A nanobody against a Flavobacteriaceae lipocalin-like protein

Our starting design is a 113-residue nanobody that sits across several strands and nearby loops of a lipocalin-like protein from Flavobacteriaceae.

Target: MKILGLNFFLGLTMAMAIQSCDNDDDGKGQENDITGQWHLYQRFDGDGIDPVDNGKTLTFTEENNFIDSFLPDCQGTFSMDNDTITIDMPCKDEPIQYVFSFEEMNLILVELPSTCDEGCYDIYKKK

Starting binder: EVQLVESGGGVVQPGGSLRLSCVASRIIVSKKVMAWYRQTPGNQRDWLATIFVGGYKMYADSVKGRFTVSRDNAKNTVYLQMNSLRPEDTALYYCRDNKNDYWGQGTLVTVSS

This is the structural model for those sequences.
């Protein structure tokens, strides 16, 4: 049993949840890590995948902060459970939920409940 | 290059069932968002179902409750279980890697009495 448990204390509500503690693991895989900036560039709308012009950027920080580039004055927090992300933003009346999936270098998000009739999802690339 | 090979189609009576298979090469289906479509002559391909890497599944309203998408990672295969088939389900069925514009030849399903 390893000690990998990234230590995680203080701010249990959301402050500094996750910290990269020790090594820069340059070798490889930080696949399936949501931390960073993600640019919306494609969308599946039930028919096919189309480009998105002037898509937003979502930022997920190691401290569990969330920033939507279209809402720069409304910084929120996020939490993850299985394949679901819950985002609390002070300018919203209720949390936003996504199902997420990583595919190669992309993050795929499905907003719950669905925002389109046939089911749809957004495709983000890492910046 | 990615290749997707659909199979399992055939002729079945209304109310019957079929299971379609999509065997993939040069991708790992457990690491991809995979989907099923169908097409009738002269029409666009209709989206039917999507299975996400984490296992979340989405269905078109026309097949919800009757069709189930799944995968077997050991066989690198995606399945579409089709139950309670109707004549309007007659079509050529394709699987697709969600991100790529690759289509196979499809597998024909005919529902007729």
């Amino acid at each position: 049993m390893k000690i990998l448990g990234l230590n995680f204390f203080l701010g249990l509500t959301m402050a500094m949840a996750i910290q990269s503690c020790d090594n820069d693991d340059d070798g490889k895989g930080q696949e399936n890590d949501i931390t960073g900036q993600w640019h919306l560039y494609q969308r599946f709308d039930g028919d096919g995948i189309d480009p998105v012009d002037n898509g937003k950027t979502l930022t997920f920080t190691e401290e569990n902060n969330f920033i939507d580039s279209f809402l720069p004055d409304c910084q929120g927090t996020f939490s993850m459970d299985n394949d679901t992300i819950t985002i609390d933003m002070p300018c919203k009346d209720e949390p936003i939920q996504y199902v997420f999936s990583f595919e190669e270098m992309n993050l795929i998000l499905v907003e719950l409940p669905s925002t389109c009739d046939e089911g749809c999802y957004d495709i983000y690339k890492k910046k | 290059e990615v290749q997707l090979v659909e199979s399992g189609g055939g002729v079945v009576q209304p109310g019957g069932s079929l299971r379609l298979s999509c065997v993939a090469s040069r991708i790992i289906v457990s690491k991809k968002v995979m989907a099923w479509y169908r097409q009738t002559p002269g029409n666009q391909r209709d989206w039917l179902a999507t299975i996400f890497v984490g296992g979340y599944k989405m269905y078109a309203d026309s097949v919800k409750g009757r069709f189930t998408v799944s995968r077997d990672n050991a066989k690198n295969t995606v399945y579409l279980q089709m139950n309670s088939l109707r004549p309007e389900d007659t079509a050529l069925y394709y699987c697709r890697d969600n991100k790529n514009d690759y289509w196979g030849q499809g597998t024909l399903v005919t529902v007729s009495s």

Numbering runs sequentially along each chain, without an antibody scheme. In the binder's CDR2 loop, Phe52 rests against target Ser101, Ile108, Val110 and Tyr121, while binder Lys32 in CDR1 and Lys99 in CDR3 form salt bridges with target Glu104. Every structure and outcome here is computed, not measured. Each mutant is made from the current lead, the best binder so far, and compared with it.

1. In CDR3, binder Asn98 lies against target Tyr121 and hydrogen-bonds to it. What is your call on N98D: keep, cut, or indifferent? Keep; predicted binding improves greatly, and this becomes the current lead. Asp98 contacts target Phe44, as does binder Arg96, which also bonds to the backbone of target Asp47. Binder Trp47 trades target Phe44 for Asp117. The gain may come from this wider rearrangement.

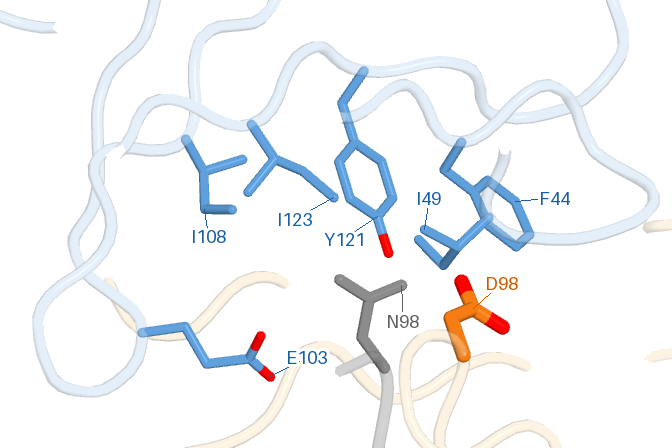
N98D near target Phe44 and Tyr121, with the old side chain gray, the new one orange and target residues blue. Here and below, any dashes link polar atoms that lie close in one sampled model; the description keeps to bonds found in a majority of the models.

2. Binder Phe52 touches target Ile108, Val110 and Tyr121, while binder Tyr56 and Asp98 touch target Val99 and Phe44, respectively. Do F52Y, Y56L and D98Y make the association less stable? Yes, far less in the prediction, which yields no reliable pose. Larger side chains at 52 and 98 might crowd the interface, but we cannot single out a mutation.

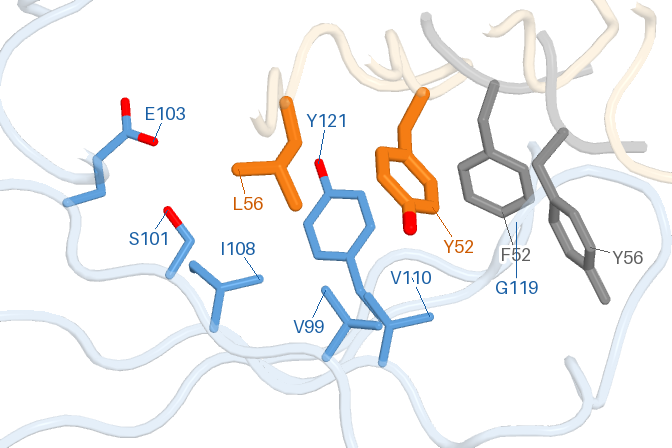
F52Y and Y56L near target Val99, Ile108, Val110 and Tyr121.

3. Binder Lys31 grazes target Glu103, and binder Arg96 holds target Phe44 and Asp47. Binder Lys99 pairs with target Glu103 and touches Ile49 and Ile123. Is the K31R, R96F, K99Y mutant a stronger binder? No, it is predicted to be weaker. The pose shifts, and Tyr99 bonds to target Gln42, but the salt bridge and the Asp47 bond disappear. Binder Asp98 also nears target Glu103, so poorer charge matching may contribute.

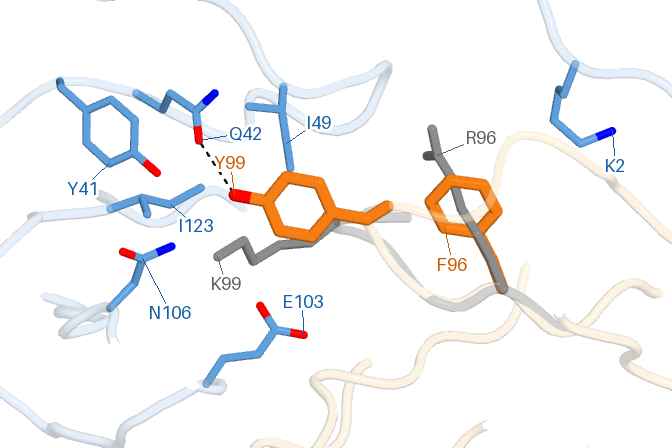
K99Y and R96F near target Gln42, Ile49 and Glu103, with the old binder laid onto the new pose.

4. In CDR1, binder Lys32 pairs with target Glu104, while binder Val33 touches target Tyr121 and makes a backbone hydrogen bond with Glu103. What do K32Y and V33A do to the strength of the complex? They weaken it sharply in the model, leaving no dependable pose. Losing a charge pair and nonpolar bulk together is a plausible cause.

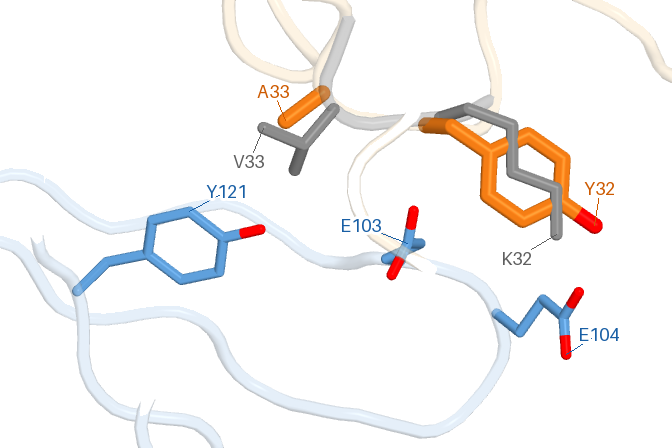
K32Y and V33A overlaid on the earlier pose, near target Glu103, Glu104 and Tyr121.

5. Binder Tyr56 leans on target Val99, and binder Lys99 pairs with target Glu103. What would you predict for target engagement with Y56Q and K99N? Probably much weaker engagement. The binder's placement is uncertain, but these amides presumably replace neither the ring's surface nor the lysine's charge and reach.

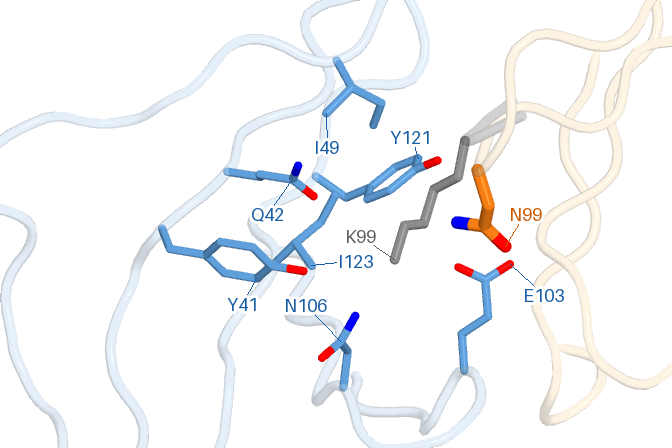
K99N overlaid on the earlier pose, near target Ile49, Glu103 and Ile123.

6. Take those same two binder residues, plus Arg96, which holds target Phe44 and Asp47. Should we keep Y56R, R96Q and K99G, cut them, or shrug? Cut; computed binding is far worse, and no clear pose emerges. Removing two positive charges from CDR3 may be costly beside this acidic surface.

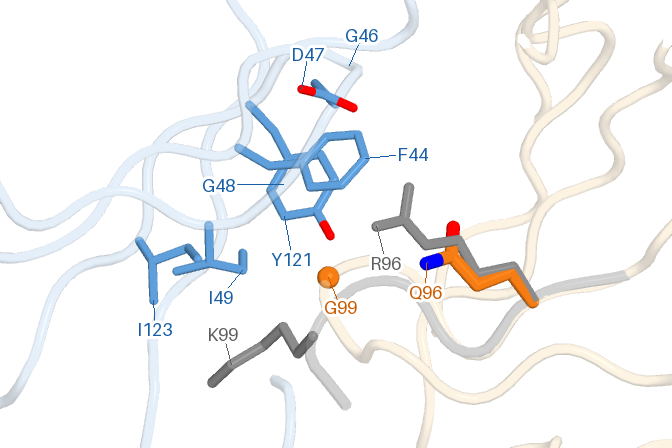
K99G and R96Q overlaid on the earlier pose, near target Phe44, Asp47 and Ile49.

7. Return to binder Val33, against target Tyr121 and backbone-bonded to Glu103. Does V33T alone destabilize the association? Yes, predicted stability falls steeply. Threonine swaps a methyl for a hydroxyl, which can be costly to bury without a partner, but with no trustworthy pose the cause stays open.

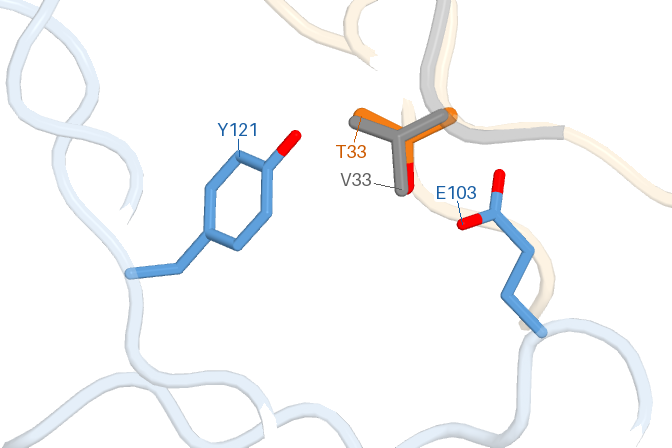
V33T overlaid on the earlier pose, near target Glu103 and Tyr121.

8. In CDR2, binder Gly54 just brushes target Ser101, and binder Tyr56 meets target Val99. Do G54K and Y56Q give a stronger binder? No, the prediction is a far weaker one, with no settled placement. The loop may need glycine's flexibility, tyrosine's ring, or both.

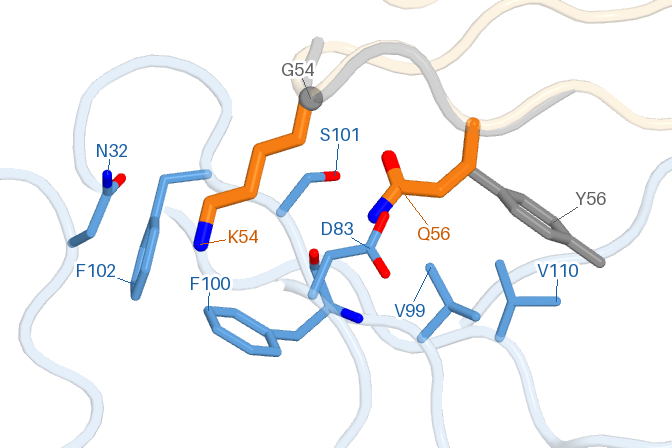
Y56Q and G54K overlaid on the earlier pose, near target Val99 and Ser101.

9. Binder Lys32 pairs with target Glu104, binder Val33 meets target Glu103 and Tyr121, and binder Asp98 touches target Phe44. How do K32R, V33T and D98N affect the complex? They greatly strengthen it in the model, and all three enter the current lead. Arg32 keeps the salt bridge, Thr33 adds a hydrogen bond to target Glu103, and Asn98 bonds to target Tyr121 while retaining Phe44. Binder Lys99 moves its salt bridge to target Glu104. Since V33T alone fares badly and D98N reverses an earlier gain, these residues seem to depend on their neighbors.

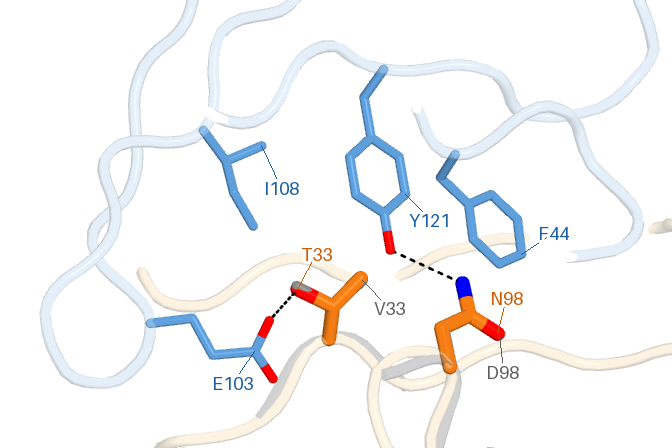
V33T and D98N near target Phe44, Glu103 and Tyr121, with the old binder laid onto the new pose.

10. Binder Phe52 covers target Ile108, Val110 and Tyr121. What follows for engagement from F52I? We expect it to be much weaker. Ile52 only skims target Ser101, Ile108 and Val110, and binder Asp61 loses target Asp117, although binder Val53 gains a backbone bond to target Ser101. A smaller, branched side chain apparently cannot span this patch as the ring does.

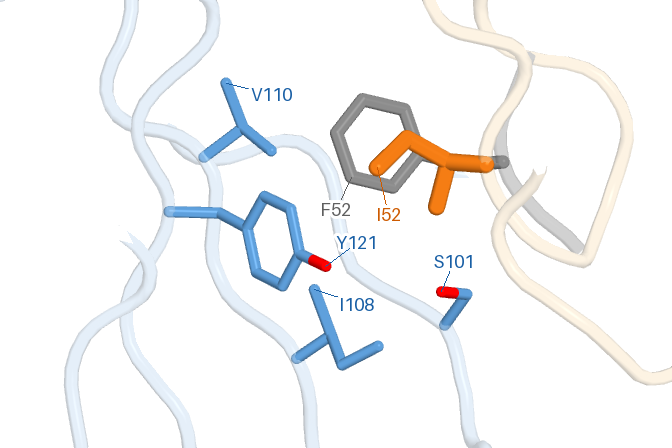
F52I near target Ser101, Ile108, Val110 and Tyr121.

11. Binder Thr33 and Asn98 hydrogen-bond to target Glu103 and Tyr121, respectively, and binder Lys99 pairs with target Glu104. Your call on T33D, N98F and K99H: keep, cut, or indifferent? Cut; predicted binding drops heavily, without a credible pose. Asp33 could repel target Glu103, and the other mutations probably sacrifice polar contacts.

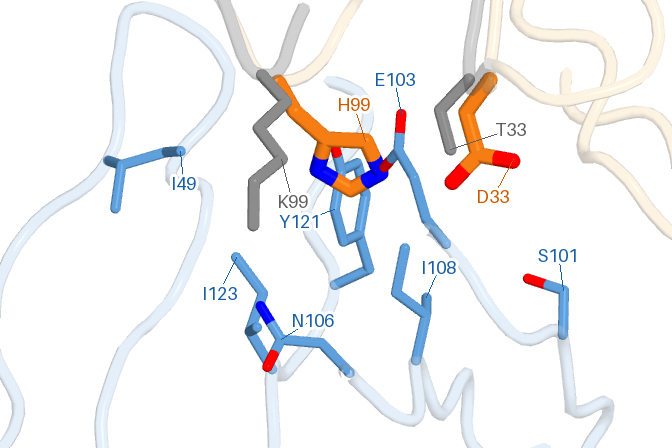
K99H and T33D overlaid on the earlier pose, near target Ile49, Glu103 and Tyr121.

12. Binder Thr33 touches target Tyr121 and has both backbone and side-chain bonds with Glu103. Does T33H make the association less stable? Yes, much less, as modelled. His33 keeps the backbone bond and contacts target Glu103, Ile108 and Tyr121, but the side-chain bond is gone. Extra bulk seems a poor substitute for the hydroxyl in this setting.

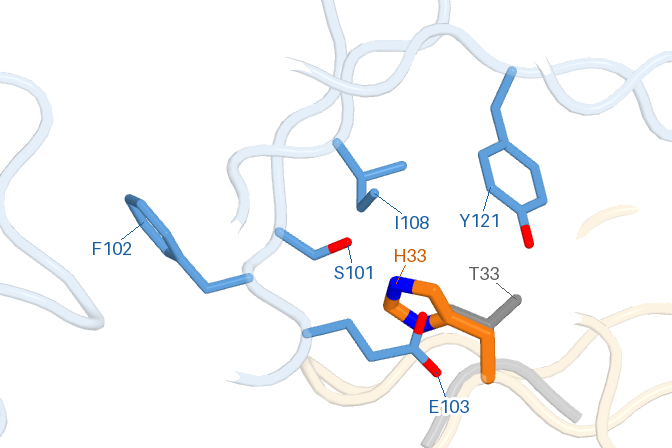
T33H near target Glu103, Ile108 and Tyr121.

13. Binder Tyr56 still rests on target Val99. Is the Y56L mutant a stronger binder? No, it is predicted to be weaker. Leu56 touches target Asp83, Val99 and Ser101, but binder Phe52 exchanges target Val110 for Ser101. Binder framework residues Tyr37 and Asp61 also lose hydrogen bonds to target Gly46 and Asp117. The tyrosine may help seat the whole binder.

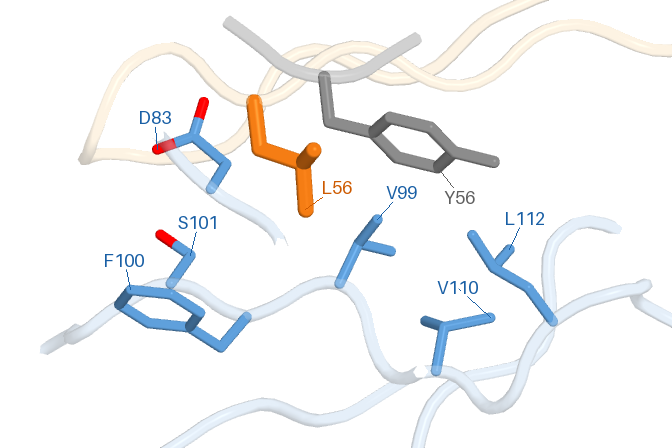
Y56L near target Asp83, Val99 and Ser101.

14. Binder Thr33 bonds to target Glu103, binder Phe52 covers the hydrophobic patch, and binder Val53 grazes target Ser101 and Phe102. What do T33V, F52V and V53P do to the complex? They weaken it severely in the prediction. The pose shifts and Pro53 meets target Ser101 and Glu103, but Val33 lacks the side-chain bond and Val52 scarcely reaches the target. Given F52I, the missing ring is a likely contributor.

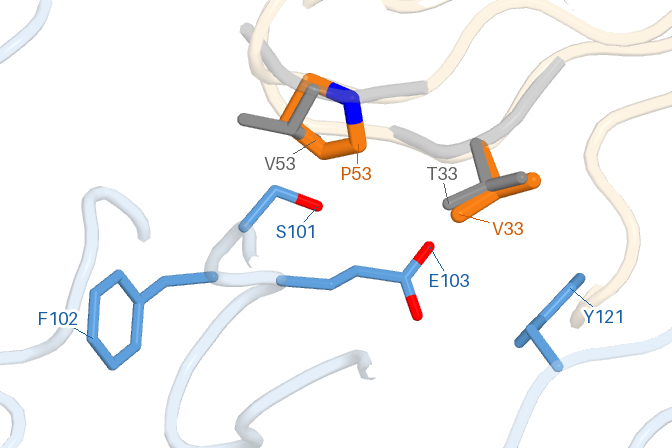
V53P and T33V near target Ser101, Glu103 and Tyr121, with the old binder laid onto the new pose.

15. Binder Lys31 brushes target Glu103, binder Arg32 pairs with target Glu104, and binder Arg96 holds target Phe44 and Asp47. What is your forecast for K31Y, R32K and R96E? Much weaker engagement is expected. In the shifted pose, Tyr31 remains peripheral and Lys32 keeps the salt bridge, but Glu96 finds no lasting partner, and binder Thr33, Tyr37 and Trp47 lose contacts. Reversing the charge near target Asp47 is a reasonable suspect.

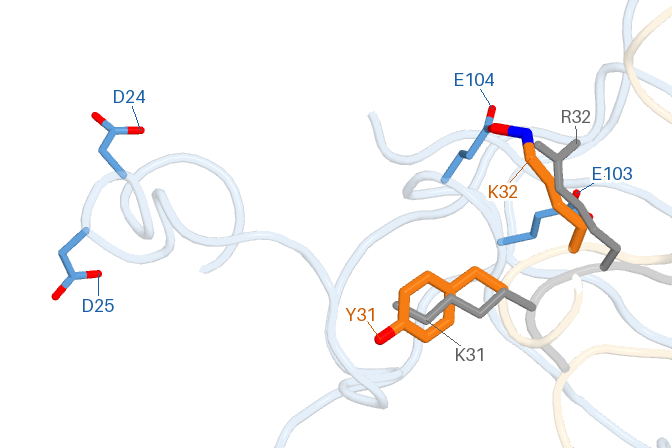
R32K and K31Y near target Glu103 and Glu104.

16. Binder Arg32 and Arg96 have those same partners, and binder Val53 lightly touches target Ser101 and Phe102. Keep, cut, or indifferent on R32Y, V53N and R96Y? Cut; computed binding is far worse, and the pose is unresolved. Removing both arginines probably costs their polar contacts with acidic target loops.

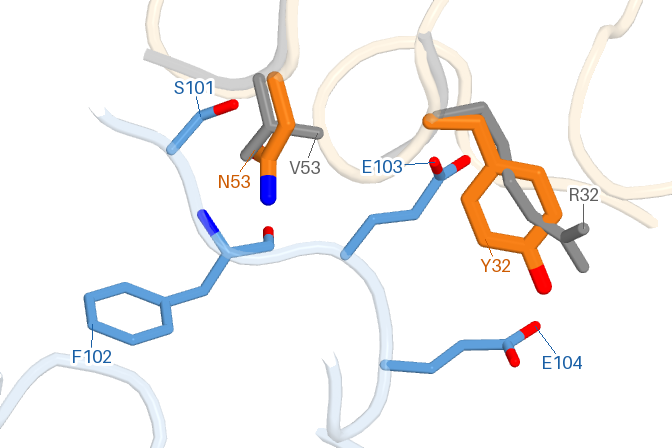
V53N and R32Y overlaid on the earlier pose, near target Ser101, Phe102 and Glu104.

17. Binder Lys31 grazes target Glu103, while binder Lys99 lies along it and forms a salt bridge with target Glu104. Do K31R and K99L make the association less stable? No, it is predicted to become more stable, and both join the current lead. The pose shifts, with Arg31 still peripheral and Leu99 against target Ile49, Glu103 and Tyr121. Nonpolar contact may outweigh the lost salt bridge, though neither mutation is tested alone.

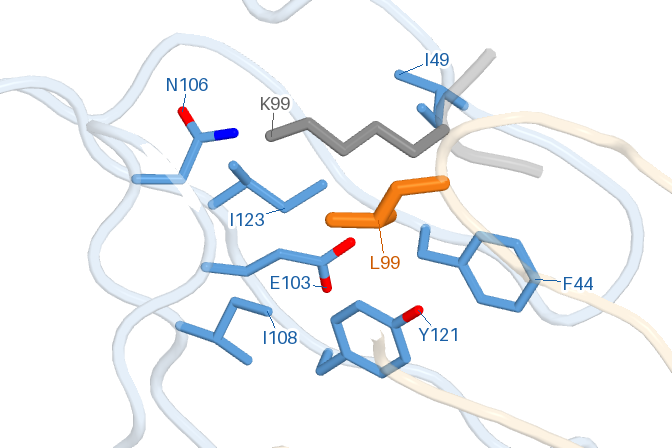
K99L near target Ile49, Glu103 and Tyr121.

This last mutant is the best overall, with predicted binding far better than at the start. It carries K31R, K32R, V33T and K99L, with position 98 back to asparagine.

Final binder: EVQLVESGGGVVQPGGSLRLSCVASRIIVSRRTMAWYRQTPGNQRDWLATIFVGGYKMYADSVKGRFTVSRDNAKNTVYLQMNSLRPEDTALYYCRDNLNDYWGQGTLVTVSS

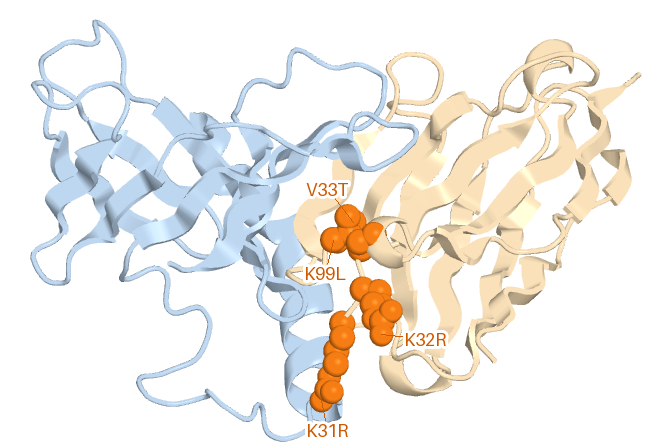
The final complex, with the target pale blue, the binder pale orange and side chains that differ from the start as orange spheres.

So what does this target want? The predictions favor aromatic rings in CDR2: binder Phe52 over target Ile108, Val110 and Tyr121, and binder Tyr56 on target Val99. In CDR1 they favor a positive residue at 32 and a small threonine at 33 bonding to target Glu103, though that threonine succeeds only alongside binder Arg32 and Asn98. In CDR3 they favor Arg96 at target Phe44 and Asp47, Asn98 bonding to target Tyr121, and, together with binder Arg31, leucine at 99 against target Ile49. The binder's framework supports these loops, with Tyr37 at target Gly46, and Trp47 and Asp61 at target Asp117.

The predictions argue against smaller aliphatic residues at binder positions 52 and 56, and against a bulky histidine at 33. More tentatively, because the evidence comes from combined mutations, they discourage replacing Arg96 or placing acids at 33 or 96, beside the target's own negative charges.